# Mutations at a nanobody's interface with a DUF3263 protein

The target was a DUF3263 domain-containing protein from Nocardiaceae.

Target sequence: MDTDSAMIDFAVKWRHWDGGPDEDIFVEFGIPAYQFFFRLRRLLSTHRWHQLTPHLITQLTDICERRLHVPQTRAG

Starting nanobody, numbered sequentially along the chain: EVQLLESGGGEVQPGGSLRLSCAASGFVFGYILDSWYRQAPGKQREWVSIINSDGIILYAESVKGRFTISRDNAKNTLYLQMSSLRAEDTAVYYCARKVISFDSSSSWSKTYWGQGTLVTVKP

All structures and binding outcomes here were predicted by computer, and none was measured in an experiment.

## CDR2 and the CDR3 loop

The first variant carried Asn52→Lys/Leu58→Val/Ile100→Thr/Ser101→Ala. In CDR2, Asn52 had rested against target Phe26 and hydrogen-bonded to the target's Gly30 backbone, while Leu58 lay on target Glu23 and Phe26. In CDR3, Ile100 had contacted target Thr3 and Phe29, and Ser101 had only grazed Thr3.

Computed binding fell sharply, and the starting design remained the current lead. The variant could not be placed reliably on the target, and the mutations' separate effects could not be told apart.

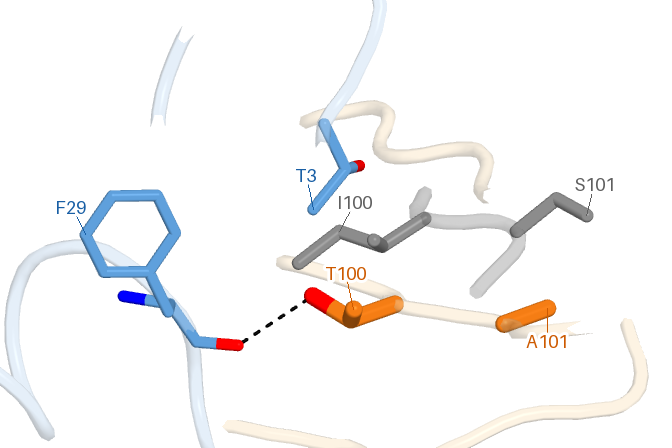
Ile100→Thr/Ser101→Ala near target Thr3 and Phe29, with old side chains in gray, new ones in orange and target residues in blue. These views use one predicted model apiece and draw its polar contacts as dashes; the text follows the consensus of the predictions, so the two can differ.

Ser105→Arg changed a CDR3 residue that had no persistent contact with the target. The predicted effect was positive, and this variant became the current lead. Arginine made no lasting contact either, so the contacts did not explain the gain. Long-range attraction to the target's acidic residues was one possibility.

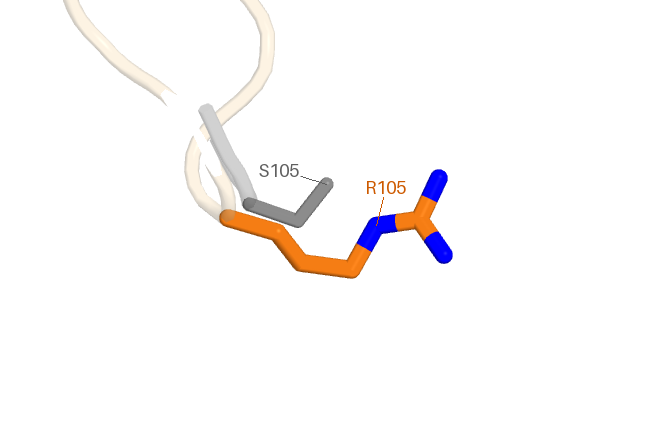
Ser105→Arg, with no target residue near enough to be drawn.

## Around target Gly30 and the N-terminus

In CDR1, Tyr31→His replaced a side chain that hydrogen-bonded to the backbone of target Gly30 and leaned on target Ile31. The modelled interface improved, and His31 was carried forward with Arg105. Histidine kept both interactions. Its smaller polar ring may have fitted this loop more comfortably, although the contacts themselves showed no difference.

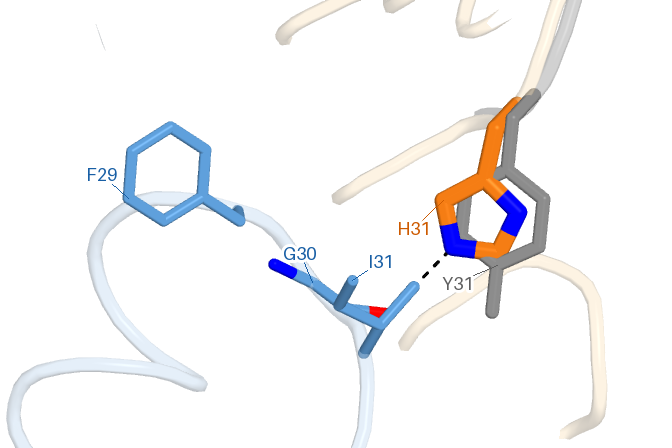
Tyr31→His beside target Phe29, Gly30 and Ile31.

Next came Leu58→Val/Ser101→Gln/Phe102→Met/Ser109→Glu. In the current lead, Leu58 touched target Glu23 and Phe26, and Phe102 sat among target Thr3, Met7, Ile31 and Arg39. The backbones of Ser101 and Ser109 hydrogen-bonded to target Thr3 and Met1, respectively.

This variant was expected to be a much weaker binder and was dropped. No dependable bound structure emerged. Removing the aromatic ring at position 102 may have contributed, but the combination could not establish that.

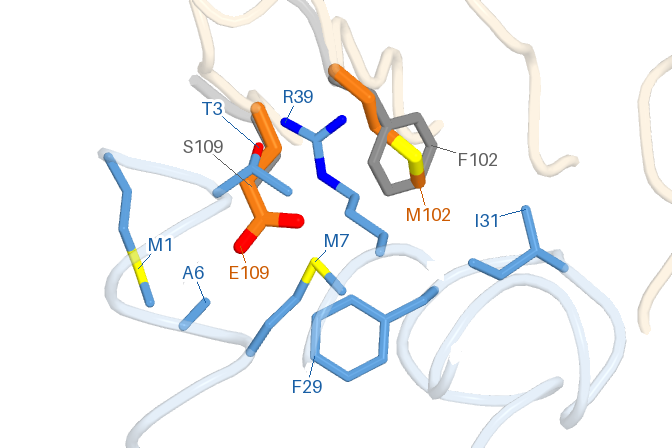
Phe102→Met/Ser109→Glu with target residues including Met1, Thr3, Met7, Ile31 and Arg39.

His31→Val exchanged the binder's histidine, which bonded to the target's Gly30 backbone and touched target Ile31, for a short, branched hydrocarbon. Computed binding went down steeply, so histidine stayed. The nanobody's position on the target became uncertain. Unlike tyrosine and histidine, valine has neither a ring nor a side-chain hydrogen-bonding group, which probably left it unable to engage this loop.

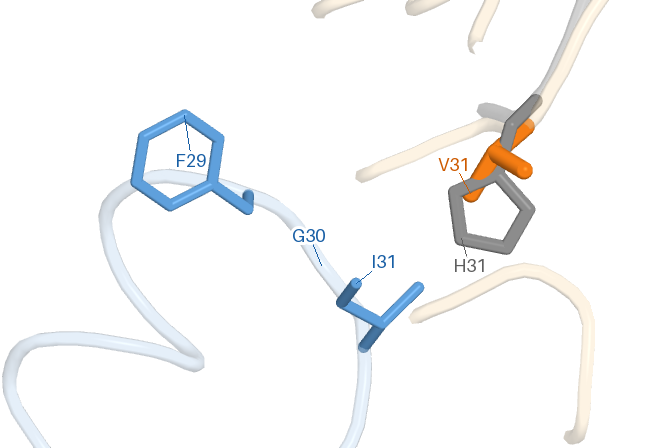
His31→Val next to target Phe29, Gly30 and Ile31.

Ser109→Gly removed the side chain from a CDR3 residue whose main chain paired with that of target Met1. The modelled interface deteriorated, and serine was retained.

Gly109 had no regular target contact. Binder Ser107 also lost hydrogen bonds to target Asp2 and Thr3, and binder Ile100 lost its contact with Thr3. New packing of binder Ile56 on target Pro32, and binder Trp108 on target Asp2 and Thr3, did not compensate. Glycine can form the same backbone bonds as serine, so added loop flexibility was a plausible cause.

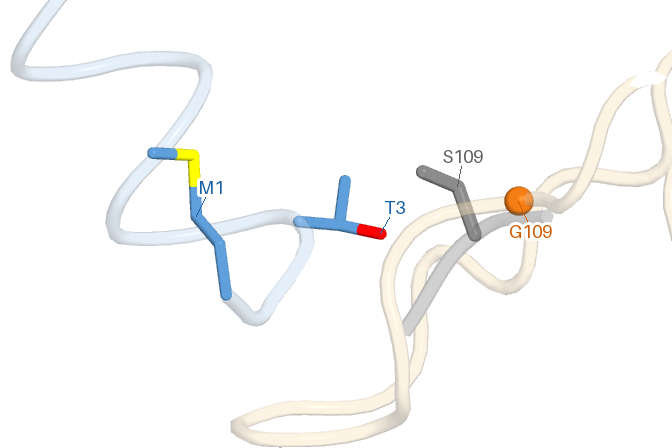
Ser109→Gly near target Met1 and Thr3.

Leu33→Gly took away a CDR1 side chain that lay against target Gly30. The predicted effect was strongly negative, and the current lead stood. No convincing complex was obtained. A glycine in the target leaves its backbone accessible, and the binder's leucine probably supplied the nonpolar bulk to cover it. The mutation may also have loosened CDR1.

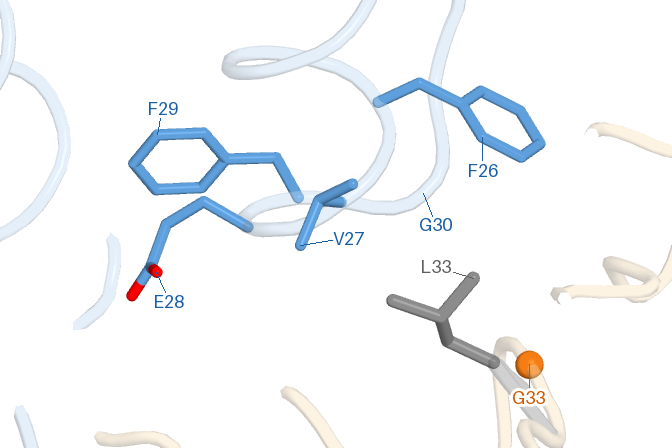
Leu33→Gly, overlaid on the earlier design's pose, with target residues Phe26 through Gly30.

## The surface around target Phe26

Asn52→Met altered the CDR2 residue that touched target Phe26 and hydrogen-bonded to the target's Gly30 backbone. Computed binding dropped far below that of the current lead, and the mutation was discarded. The model gave no trustworthy placement. Methionine is longer than asparagine and lacks its amide, so a missing hydrogen bond, crowding or both could have been responsible.

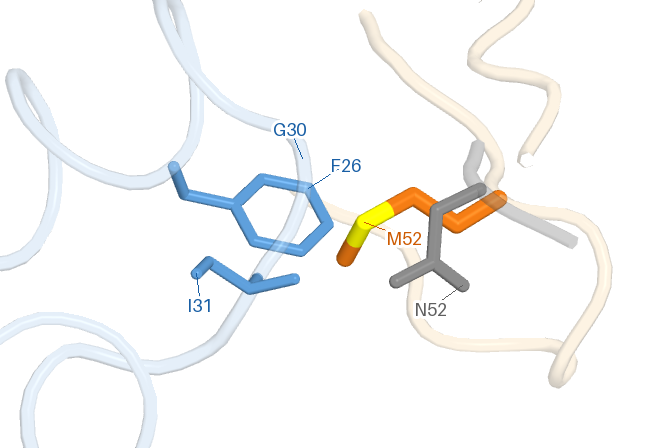
Asn52→Met, overlaid on the earlier design's pose, with target Phe26, Gly30 and Ile31.

Leu58→Tyr put an aromatic ring where leucine had met target Glu23 and Phe26. The variant was expected to be a weaker binder, so Leu58 stayed.

Tyrosine touched the same helical residues. Elsewhere, binder Leu33 gained contact with target Phe26 and binder Ile56 with target Pro32, while binder Ser107 stopped packing against target Asp4. These shifts did not clearly explain the decline, though the larger ring had reached no new partner.

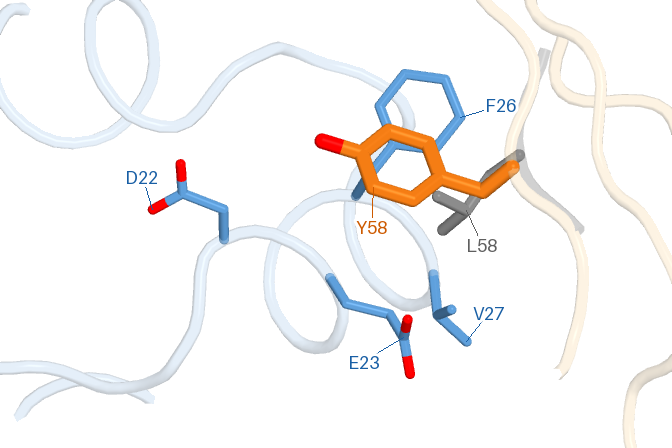
Leu58→Tyr beside target Asp22, Glu23, Phe26 and Val27.

Asn52→Val placed a compact hydrophobic residue where asparagine contacted target Phe26 and bonded to the target's Gly30 backbone. The modelled interface deteriorated severely, and Asn52 was kept. No bound arrangement could be assigned with confidence. Since both long and short nonpolar replacements had fared badly, loss of the amide's hydrogen bond seemed a better explanation than size alone.

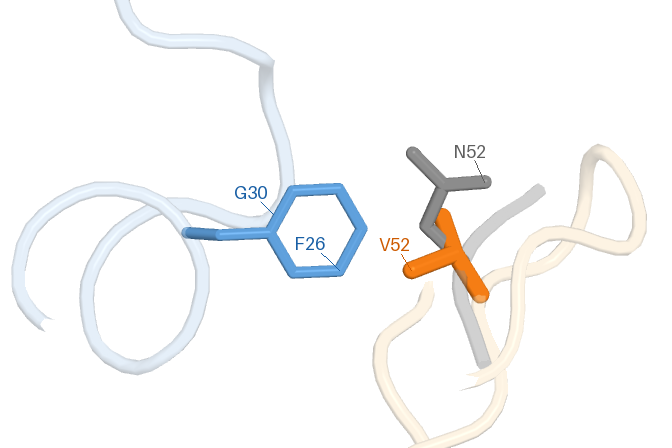
Asn52→Val with target Phe26 and Gly30.

His31→Ile/Ile50→Trp/Lys98→Asp/Trp108→Thr spanned all three CDRs. His31 had engaged target Gly30 and Ile31, and Ile50 had covered target Phe26 and Val27. Lys98 had formed a salt bridge with target Glu28 and bonded to its backbone, while the main chain of Trp108 bonded to target Thr3.

The predicted effect was large and negative, leaving the current lead in place. Without a reliable complex, the cause stayed open. Aspartate could have repelled target Glu28, tryptophan could have crowded the helix, and isoleucine could not supply histidine's hydrogen bond.

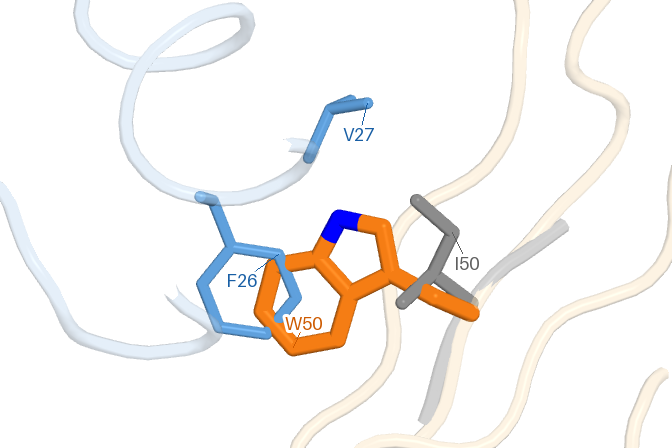
Ile50→Trp, overlaid on the earlier design's pose, with target Phe26 and Val27.

## The patch around target Thr3 and Phe29

Phe102→Leu changed the CDR3 side chain nestled among target Thr3, Met7, Ile31 and Arg39. Computed binding went down heavily, and the mutation was not kept. The variant had no well-defined position on the target. Hydrophobicity alone was apparently insufficient here: a broad, flat ring probably spanned these residues in a way that leucine could not.

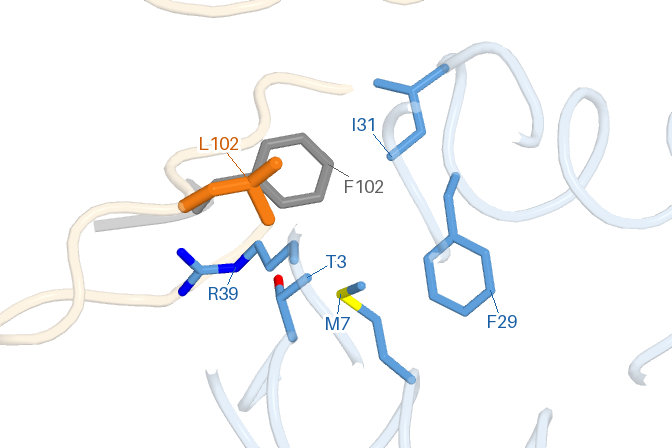
Phe102→Leu among target Thr3, Met7, Phe29, Ile31 and Arg39.

Ile100→Thr, now made alone, shortened a side chain that touched target Thr3 and Phe29. The modelled interface deteriorated, and isoleucine remained.

Threonine still reached target Thr3 but no longer Phe29. Binder Ser101 lost its backbone bond to target Thr3, and binder Ser107 lost its bond and packing with target Asp4. The smaller, more polar residue probably covered the target's aromatic ring poorly and gave less support to the rest of CDR3.

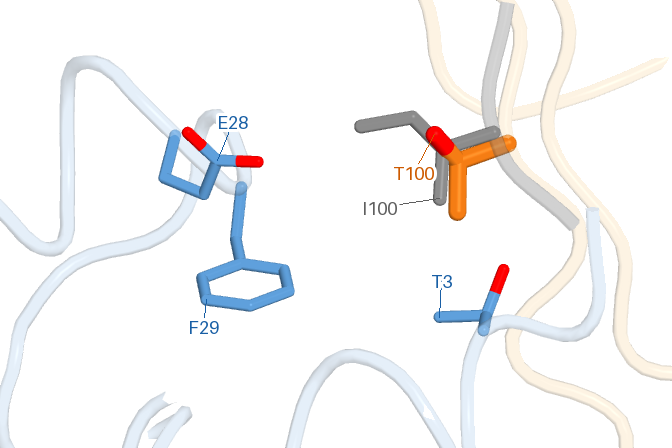
Ile100→Thr near target Thr3, Glu28 and Phe29.

Phe29→Pro/Ser109→Ile paired mutations in CDR1 and CDR3. The binder's Phe29 had made no sustained target contact, whereas Ser109 shared a backbone hydrogen bond with target Met1. This variant was expected to be a stronger binder and became the current lead.

Pro29 likewise had no regular partner. Ile109 preserved the backbone bond and added packing against target Thr3 and Phe29, while binder Ser107 traded its contacts with target Asp4 for packing on Thr3. The added nonpolar contact may have helped, but so might a stiffer CDR1, and neither mutation was tested alone.

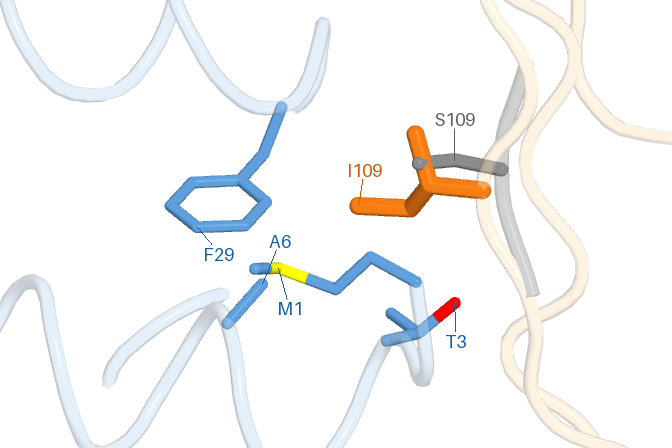
Ser109→Ile with target Met1, Thr3, Ala6 and Phe29.

Ile50→Gly/Ser101→His/Phe102→Tyr/Ile109→Val followed. Ile50 had lain on target Phe26 and Val27, and the Ser101 backbone had bonded to target Thr3. Phe102 had contacted target Thr3, Met7, Ile31 and Arg39, and Ile109 had engaged target Met1, Thr3 and Phe29. Computed binding went up, and all four mutations entered the current lead.

Gly50 only brushed target Phe26, His101 kept the backbone bond, and Val109 had no persistent contact. Tyr102 packed against target Thr3 and Arg39 and added a hydrogen bond to the target's Phe29 backbone. Binder His31, Leu33 and Trp47 gained packing on target Gly30, Val27 and Phe26, respectively. Meanwhile, binder Leu58 lost contact with target Glu23, Lys98 its salt bridge to target Glu28, and Ser107 its bond to target Asp2.

The tyrosine hydroxyl may have anchored CDR3, and the space freed at position 50 may have let neighbouring residues settle closer. No single mutation could be credited.

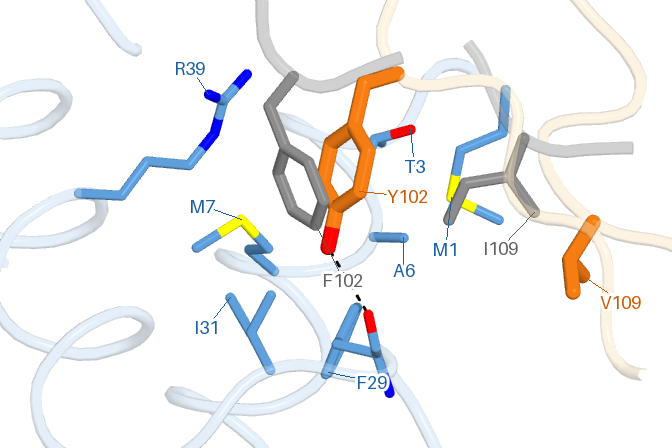
Phe102→Tyr/Ile109→Val with target residues including Met1, Thr3, Phe29 and Arg39.

## The interface rim and target Glu28

Another variant carried Ile56→Gln/Ser104→Thr/Arg105→Ser/Trp108→Leu. Ile56 had rested on target Pro32. Ser104 had lightly touched target Asp2 and Thr3, and Arg105 had skimmed target Met1 and Asp2. Trp108 by then lay across target Asp2, Thr3, Ala6 and Phe29. The predicted effect was negative, and none of these mutations was adopted.

Gln56 kept the proline contact and added a hydrogen bond to target Tyr34. Thr104 and Ser105 only grazed target Asp2, and Leu108 made no lasting contact. Binder Leu58 regained target Glu23, and binder Ser107 bonded to target Thr3. Losing tryptophan's broad surface may have outweighed these gains, although reversing the earlier arginine mutation could also have mattered.

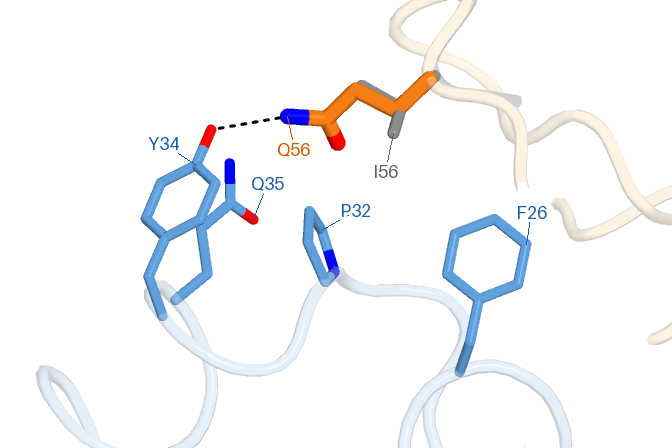
Ile56→Gln near target Phe26, Pro32, Tyr34 and Gln35.

Lys98→Tyr replaced a CDR3 lysine that hydrogen-bonded to the backbones of target Val27 and Glu28. The variant was expected to be a far weaker binder, and the current lead was unchanged. No credible docking arrangement was found. Lysine's flexible chain and charged amine probably suited the carbonyls near the end of the target helix, where a rigid phenol could not substitute.

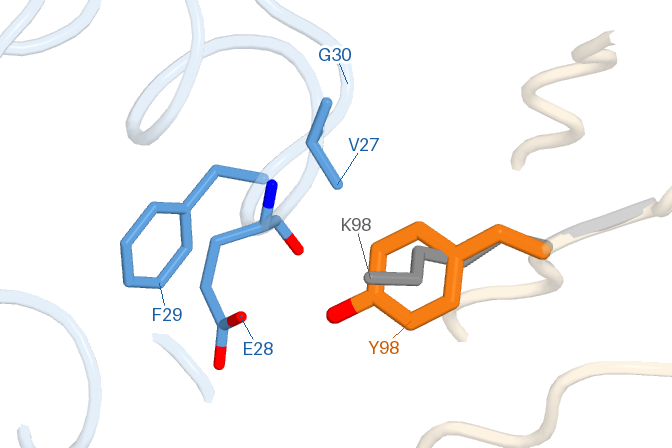
Lys98→Tyr, overlaid on the earlier design's pose, with target Val27, Glu28, Phe29 and Gly30.

## The whole interface

The best design overall carried Phe29→Pro/Tyr31→His/Ile50→Gly/Ser101→His/Phe102→Tyr/Ser105→Arg/Ser109→Val. It was expected to be a much stronger binder than the starting nanobody, and its interface was modelled with confidence.

Final sequence: EVQLLESGGGEVQPGGSLRLSCAASGFVPGHILDSWYRQAPGKQREWVSGINSDGIILYAESVKGRFTISRDNAKNTLYLQMSSLRAEDTAVYYCARKVIHYDSRSSWVKTYWGQGTLVTVKP

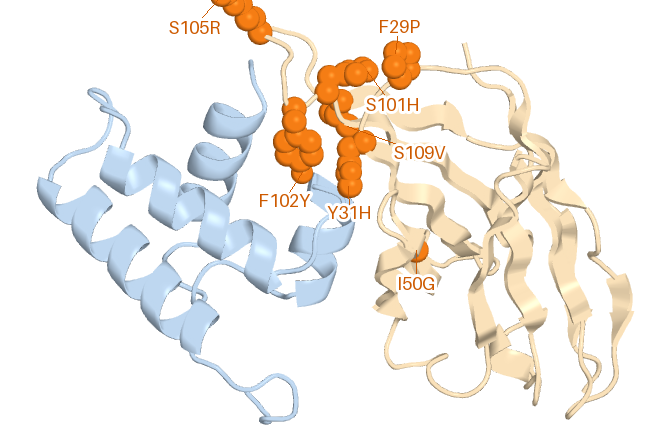
The final complex, with the target in pale blue, the binder in pale orange and side chains that differ from the start as orange spheres.

The predictions favored a binder that hydrogen-bonded to the target's backbone from Val27 to Gly30. That meant a polar ring at binder position 31, preferably histidine, an amide at 52 and lysine at 98, whose salt bridge appeared dispensable. Position 102 favored an aromatic ring, with tyrosine also able to reach this backbone.

Around these bonds, the models favored nonpolar cover. Binder Leu33, Leu58 and framework Trp47 gathered around target Phe26, binder Ile56 met target Pro32, and binder Ile100 and Trp108 covered target Phe29. Arginine was preferred to serine at 105 despite little direct contact. The binder's Pro29, Gly50, His101 and Val109 were supported only in combinations.

The predictions argued against nonpolar aliphatic replacements at binder positions 31, 52 and 102, tyrosine at 58 or 98, threonine at 100, and glycine at 33 or 109.